Designing an antibody Fv against BAF nuclear assembly factor 1

The target was BAF nuclear assembly factor 1 from Osteoglossocephalai, with this sequence: MSSTSQKHKDFVAEPMGEKKVTALAGIGDALGKRLEDKGFDKAYVVLGQFLVLKKDEELFRDWLKDTCSANSKQQGDCYGCLREWCDSFL

The starting Fv, numbered sequentially along each chain, was: VH: EVQLQQSGPELVKPGASVKMSCKASGYTSDLVLFNWVKQSHGKSLEWIGRIVLINRKAFYNQKFKGKATLTVDKSSRTAHMELRSLTSADSALYFCVRAPIEEVGVLDYWGQGTTVTVSS VL: DILLTQSPAILSVSPGERVSFSCRASQSINNLLHWYQQRTNGSPRLVIKYASTLVSGIPSRFSGSGSGTDFTLSINSVESEDIADYYCQQNYKKPLTFGGGTKLEIK

Predicted starting complex, target first:
Amino acid sequence: MSSTSQKHKDFVAEPMGEKKVTALAGIGDALGKRLEDKGFDKAYVVLGQFLVLKKDEELFRDWLKDTCSANSKQQGDCYGCLREWCDSFL
Amino acid sequence: EVQLQQSGPELVKPGASVKMSCKASGYTSDLVLFNWVKQSHGKSLEWIGRIVLINRKAFYNQKFKGKATLTVDKSSRTAHMELRSLTSADSALYFCVRAPIEEVGVLDYWGQGTTVTVSS
Amino acid sequence: DILLTQSPAILSVSPGERVSFSCRASQSINNLLHWYQQRTNGSPRLVIKYASTLVSGIPSRFSGSGSGTDFTLSINSVESEDIADYYCQQNYKKPLTFGGGTKLEIK
């Protein structure tokens, strides 16, 4: 239970709805644009990928790196955000 | 436009098992959940659990662990629920409810229900 | 489990009157509270989501309010087609839970 960003806290507090991919912790405008260019324009589309990868941390982090050039911190923040959201709502 | 067709009523003996189905048709995506809800004669509603179509992972209300088993056939978009070791307390109307994953927990597409009657 | 308490059990009103349904949660659930209508022999139908958002296709005489622990569904001018049982449901914490329902009758 480490300190987490406000962006993380906001994301996990409710169903994600039609929120843009930039609502995910670790995903700013630059990474968001790259994800959108590859068809990942909504947070729930990235959630779909996370679920296809069986919520595996290493596979998801690698996918994020390969897909939008996320660095290690961004990968971890996004993974943690999606993991906690799934624990809360699924 | 989305339609959920549930299997027909079941009359079964105590101790038996029953497996019911819920087929989704119309415009749908793989990012959906199938929820199951029990409605007893007093009209009370109880959430049994849900299954996520894309990875076939099921999640259960603790009360129904051991009683219900949820599965899904992704290719036919058909969810199934099996109830085992039936007793008269299991006699109820069982709804299949589909929702998109982004609005998880908002139960907006209900099937017509499957009546299970357990008689000795 | 989060308990949702609906009151009263039965509301009996004349056509054209305003009616309000109450749902109280045993702990704060923010706005993660949804309302359903179930007519005799029918399936539940979503009326209000997220406490106050009217669902597409539901008449504008329906409205919802509240947040935290106290929630209200209102029908501004009741019509005969509104005769039904009304349920609240939360998805703040698993398991999902429903209120016990309020039956609407027309005098």

All structures and binding outcomes here were predicted by computer, and none was measured in the laboratory.

In the first round, with VH Phe59Glu + VL Lys94Asp, the predicted interaction with the target suffered badly. VH Phe59 in CDR-H2 and VL Lys94 in CDR-L3 had both rested against target Leu90, and the lysine had also hydrogen-bonded to its backbone. The variant could not be placed reliably on the target. Two acids probably made poor neighbors for a hydrophobic leucine, though their effects could not be separated. The starting design remained the baseline.

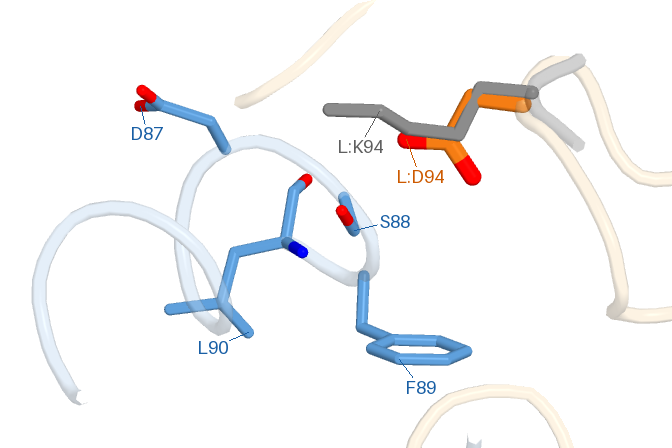
VL Lys94Asp, overlaid on the earlier pose near target Phe89 and Leu90, with the old side chain gray, the new one orange and target residues blue. Each close-up shows one of several predicted models, with close polar atoms joined by dashes; the text counts only contacts that most of the models share.

Under VH Glu102Pro, predicted affinity went down. This CDR-H3 glutamate had touched target Gly17 and Tyr44 and formed a backbone-to-backbone hydrogen bond with Gly17. Proline kept the packing and added target Met16, but the bond disappeared, as did two neighboring CDR-H3 contacts. Proline has no backbone NH to donate, which may explain the cost. It was not kept.

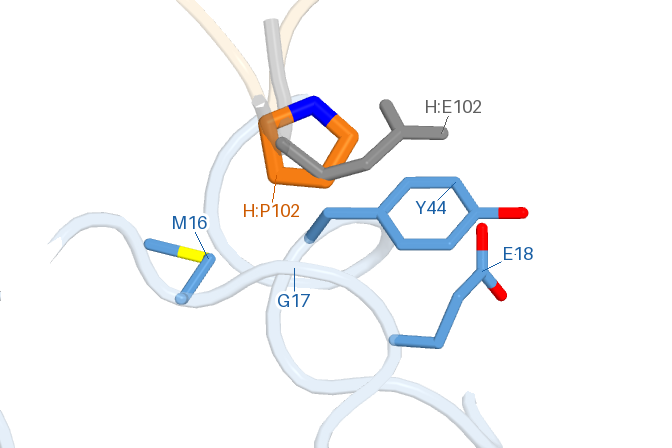
VH Glu102Pro beside target Met16, Gly17 and Tyr44.

Next, VH Ile101Met pushed modelled binding downward. The CDR-H3 isoleucine had contacted target Leu47 and Leu90, whereas methionine touched Leu47 and Leu51, with VH Val52 picking up Leu90. A flexible chain may have suited these leucines less than a branched one. Isoleucine stayed.

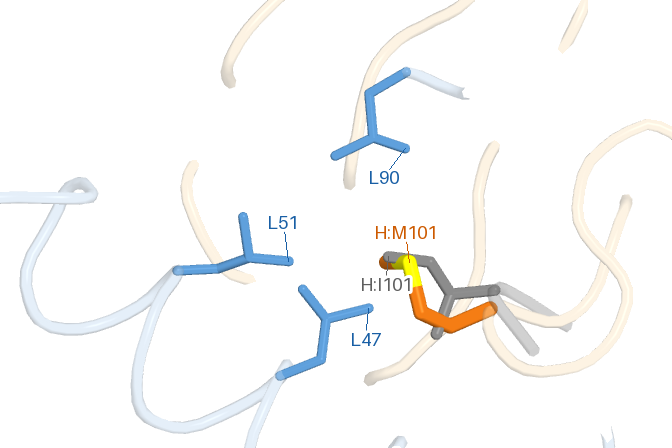
VH Ile101Met among target Leu47, Leu51 and Leu90.

The computed interaction between the target and the VH Glu102Arg variant weakened severely. Glutamate had sat near the like charge of target Glu18, so reversing its charge might have seemed attractive. Yet no dependable pose emerged, leaving no contacts to explain the loss. The baseline stood.

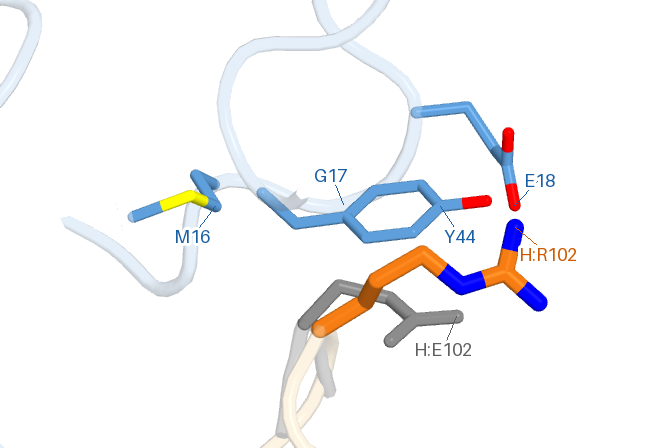
VH Glu102Arg, overlaid on the earlier pose near target Gly17, Glu18 and Tyr44.

Under VL Tyr92Arg, expected affinity went up, and the variant became the baseline. Neither residue at this CDR-L3 position touched the target consistently, so direct contacts did not account for the gain.

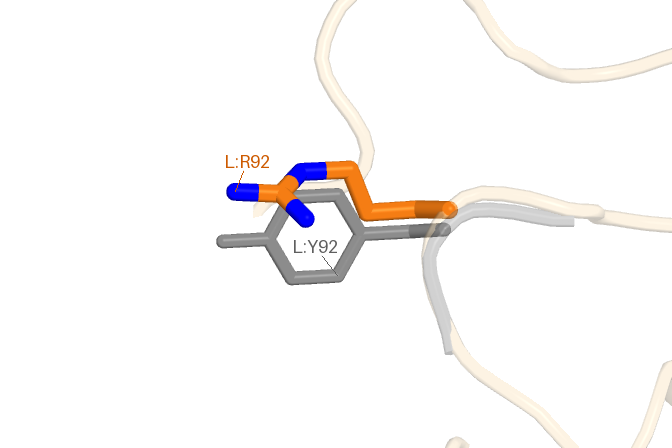
VL Tyr92Arg, with no target residue close enough to be drawn.

In the following round, VL Asn91Met drove predicted binding sharply downward. The CDR-L3 asparagine had only grazed target Pro15 and Phe89. Methionine settled against Pro15, while VH Val104 lost its own contact there, suggesting that the longer side chain disturbed its neighbor. Although VH Ile101 gained target Leu51, the substitution was dropped.

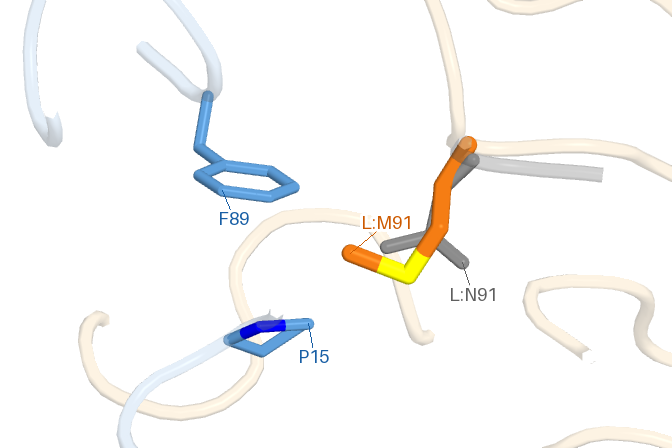
VL Asn91Met near target Pro15 and Phe89.

With VH Lys57Glu + VH Glu102Trp, the modelled interaction benefited. In CDR-H2, a lysine with no lasting target contact became a glutamate that formed a salt bridge with target Lys55. Tryptophan preserved the backbone bond to target Gly17 and the packing against Gly17 and Tyr44, while removing the acid near Glu18. Elsewhere, VH Asn55 gained target Lys54 and VH Val104 lost Pro15. Both substitutions plausibly improved the charge match, but neither could be credited alone. Both entered the baseline.

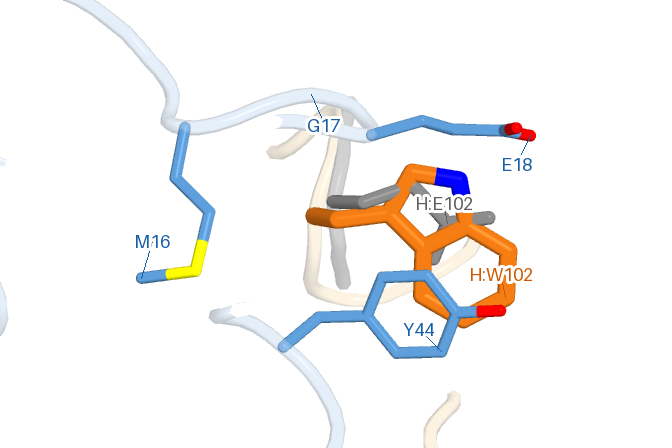
VH Glu102Trp beside target Gly17, Glu18 and Tyr44.

Under VH Arg50Ile + VH Asn55Ala, both in CDR-H2, computed affinity fell steeply. Arginine had hydrogen-bonded to the backbone of target Phe89, which an isoleucine side chain cannot do, and the replacement merely leaned on Leu90. Alanine scarcely reached target Leu51 and Lys54, where asparagine had packed. Either loss could have mattered, and the pair was discarded.

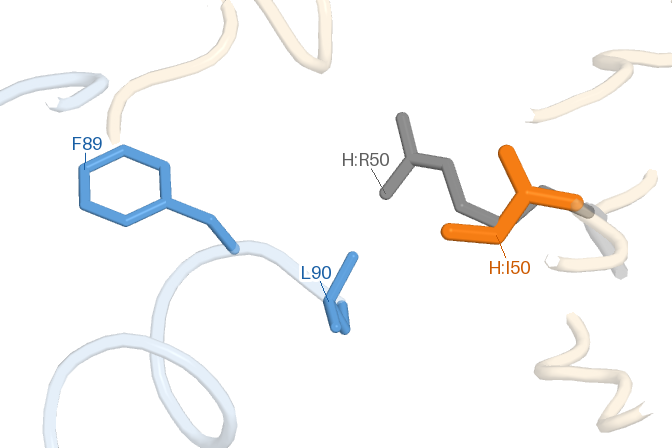
VH Arg50Ile next to target Phe89 and Leu90.

Then VH Ile54Phe + VL Asn91Phe sent predicted binding far downward. The CDR-H2 phenylalanine retained isoleucine's contacts with target Leu51 and Val52, and the VL ring only brushed Phe89. However, VH Leu31, Asn55 and Val104 lost target Tyr44, Lys54 and Trp85, respectively. Such scattered losses suggested that one or both bulky rings had shifted the fit. Neither was retained.

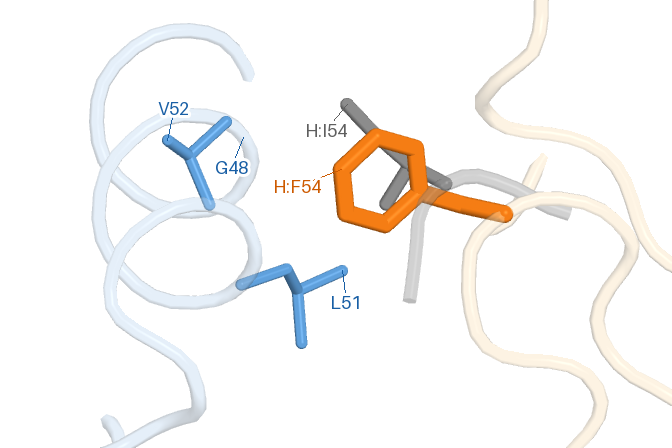
VH Ile54Phe beside target Gly48, Leu51 and Val52.

The expected interaction between the target and the VL Lys94His variant suffered. In this baseline, lysine hydrogen-bonded to the backbones of target Asp87 and Leu90. The shorter histidine still touched Leu90 but bonded to the Phe89 backbone, while VH Arg50 lost its bond there. VH Phe59 also lost Leu90, and VH Val104 lost Trp85. These losses apparently outweighed new packing by VH Arg50 and Ile101, and lysine stayed.

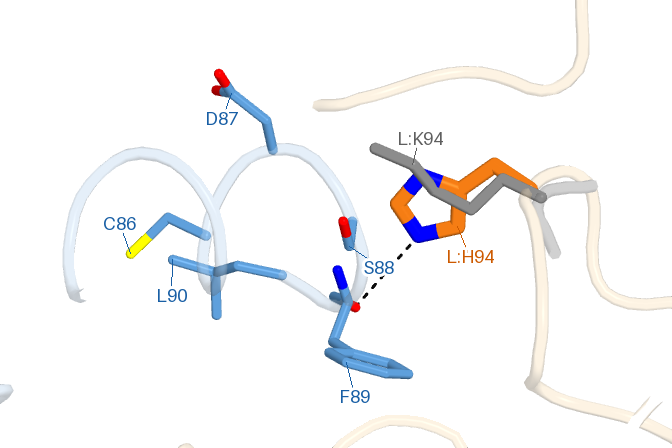
VL Lys94His near target Asp87, Phe89 and Leu90.

Under VH Val104Met, modelled affinity declined. Valine in CDR-H3 had nestled against target Trp85 and Phe89. Methionine kept both and added Leu90, but VL Lys94 lost its bond to the Asp87 backbone. The longer chain may have crowded this corner, and it was set aside.

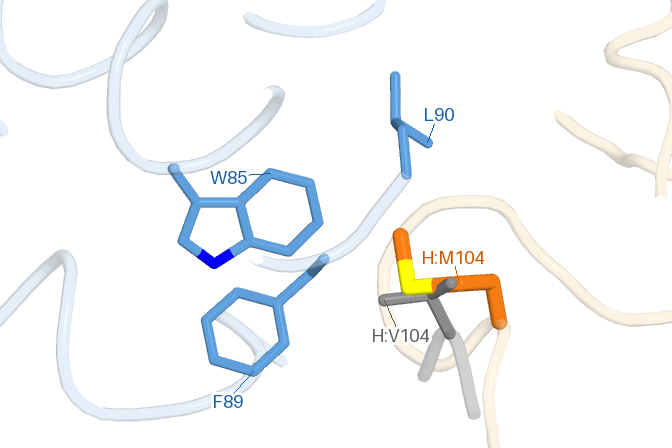
VH Val104Met against target Trp85, Phe89 and Leu90.

At the same position, VH Val104Pro moved predicted binding upward. Proline reached the same three target residues as methionine, but the VL Lys94 bonds survived and VH Ile101 gained target Leu51. Its compact ring probably fitted the aromatic surface without crowding and may have stiffened the loop. This became the baseline.

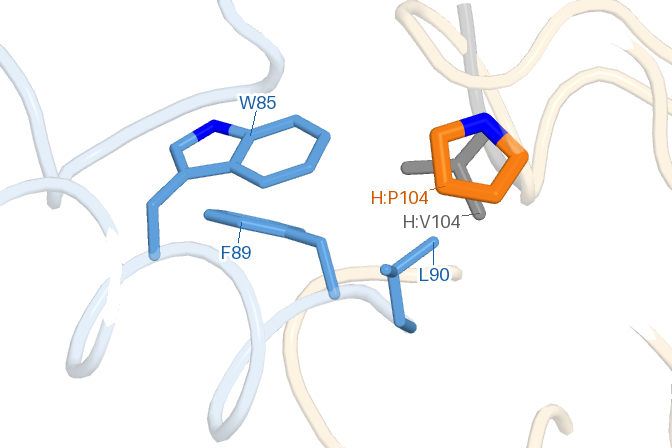
VH Val104Pro against target Trp85, Phe89 and Leu90.

With VH Trp102Tyr, the computed interaction was essentially unaffected. Tyrosine kept the backbone bond to target Gly17 and the packing on Gly17 and Tyr44. It also touched Met16 and Glu18 and hydrogen-bonded to the latter. An exposed hydrogen bond often just replaces one with water, which may be why it added little. Tryptophan remained.

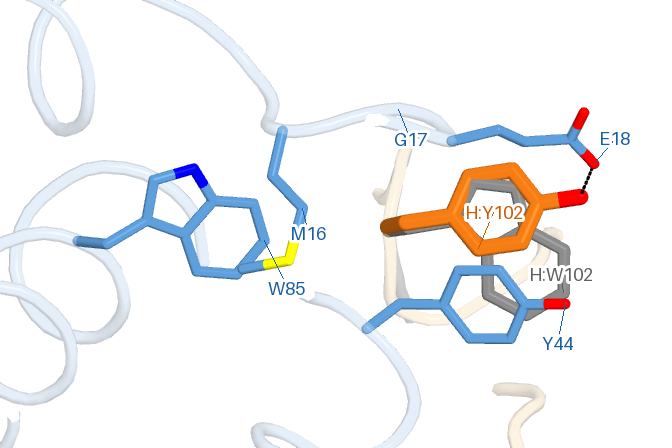
VH Trp102Tyr near target Met16, Gly17, Glu18 and Tyr44.

Under VH Trp102Asn, predicted affinity held steady, and the baseline was unchanged. Asparagine preserved tryptophan's contacts and added a second hydrogen bond to the target Gly17 backbone, while VH Leu33 and Ile101 gained Leu90. That so small a residue could stand in suggested that the backbone bond mattered more here than a large ring.

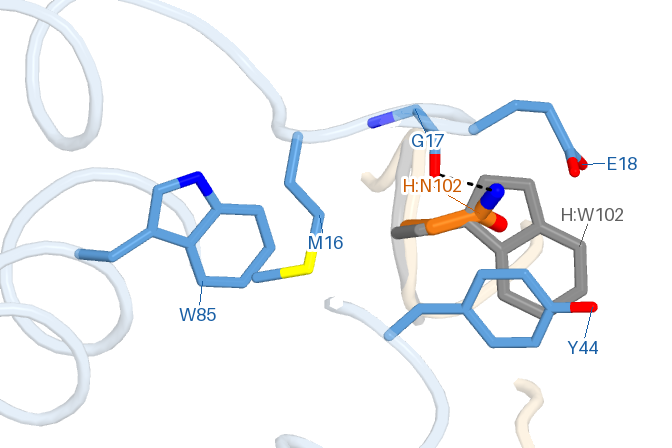
VH Trp102Asn beside target Gly17 and Tyr44.

Together, VH Ile101Leu + VL Tyr50Asn pushed expected binding neither way. Leucine kept target Leu47 and Leu51 and added Leu90. In CDR-L2, asparagine gave up tyrosine's contact with target Pro15, and VH Asn55 lost Lys54. The substitutions may each have been harmless or may have offset each other. Neither was carried forward.

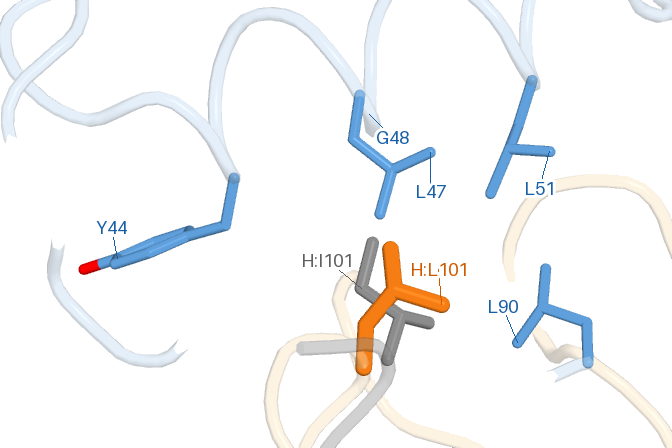
VH Ile101Leu among target Leu47, Leu51 and Leu90.

When VL Lys94His was tried on the baseline containing VH Pro104, the modelled interaction barely changed. Histidine touched target Leu90 but lacked both of lysine's backbone bonds, and VH Arg50 and Phe59 again lost their links to Phe89 and Leu90. This time the Trp85 contact survived, VH Val52 gained Leu90, and VH Asn55 bonded to the Leu51 backbone, perhaps compensating. The substitution's cost thus seemed to depend on its surroundings. Lysine was retained.

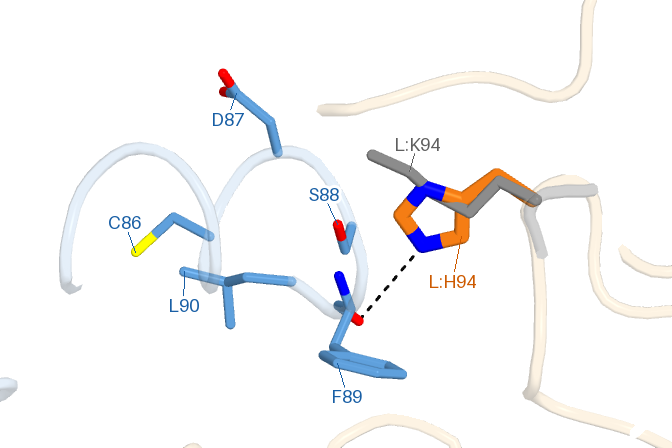
VL Lys94His in the VH Pro104 background, near target Asp87, Phe89 and Leu90.

Under VH Pro104Arg + VL Tyr50Asn, predicted affinity dropped sharply. Arginine kept only target Phe89 of proline's three partners, and asparagine again missed Pro15. VH Asn55, VH Ile101 and VL Lys94 also lost their links to target Lys54, Leu51 and Asp87. Since VL Tyr50Asn had been tolerated in another pairing, the long, charged arginine on a hydrophobic surface was the likelier cause, though it was not tested alone. The baseline stood.

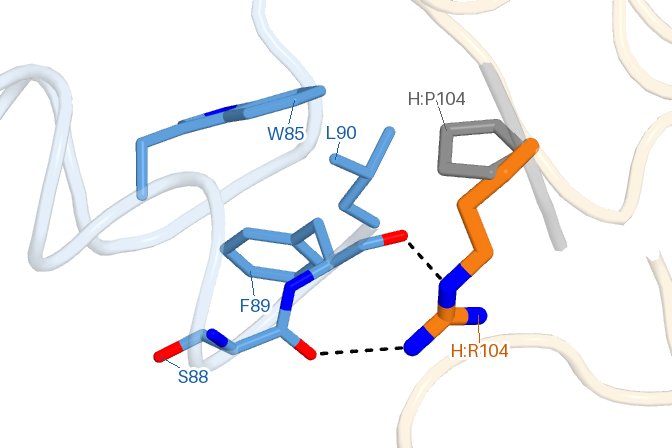
VH Pro104Arg near target Trp85, Phe89 and Leu90.

The best design overall carried VH Lys57Glu + VH Glu102Trp + VH Val104Pro + VL Tyr92Arg. It was predicted to bind far better than the starting Fv, with a confidently modelled interface.

Its sequence was: VH: EVQLQQSGPELVKPGASVKMSCKASGYTSDLVLFNWVKQSHGKSLEWIGRIVLINREAFYNQKFKGKATLTVDKSSRTAHMELRSLTSADSALYFCVRAPIWEPGVLDYWGQGTTVTVSS VL: DILLTQSPAILSVSPGERVSFSCRASQSINNLLHWYQQRTNGSPRLVIKYASTLVSGIPSRFSGSGSGTDFTLSINSVESEDIADYYCQQNRKKPLTFGGGTKLEIK

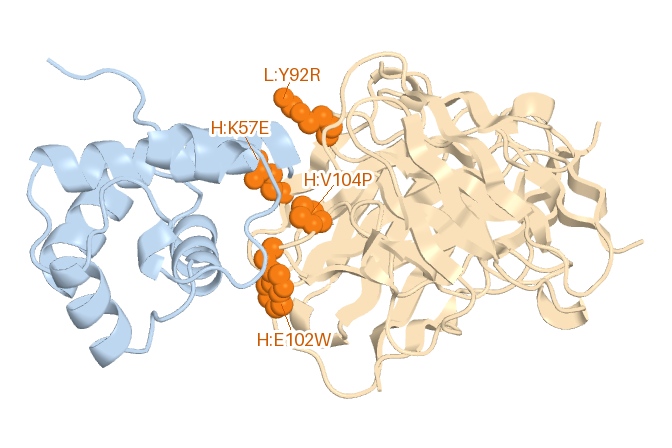
The final complex, with the target pale blue, the binder pale orange and the side chains that differ from the start shown as orange spheres.

Overall, the predictions favored compact nonpolar side chains on the target's hydrophobic surface: proline at VH 104 against Trp85, Phe89 and Leu90, and a branched residue at VH 101 against Leu47 and Leu51. The best design also retained VH Ile54 on target Leu51 and Val52, VH Asn55 on Leu51 and Lys54, and VH Phe59 on Leu90. VH Leu31 covered target Tyr44, and VL Leu32 and Tyr50 covered Pro15.

Around that surface, the predictions favored the long hydrogen-bond donors VH Arg50 and VL Lys94 facing the backbone of target Asp87, Phe89 and Leu90, although histidine could replace the lysine in one background. At VH 102, they favored a neutral residue that preserved the backbone bond to target Gly17, with tryptophan, tyrosine and asparagine serving about equally. Glutamate at VH 57, opposite target Lys55, was favored as part of a pair, and arginine at VL 92 helped without an evident contact.

The predictions argued against proline or arginine at VH 102, methionine at VH 101, long side chains at VH 104, added bulk at VL 91 and a pair of acids beside target Leu90. New contacts were a poor guide by themselves, because several variants gained one while giving up others nearby.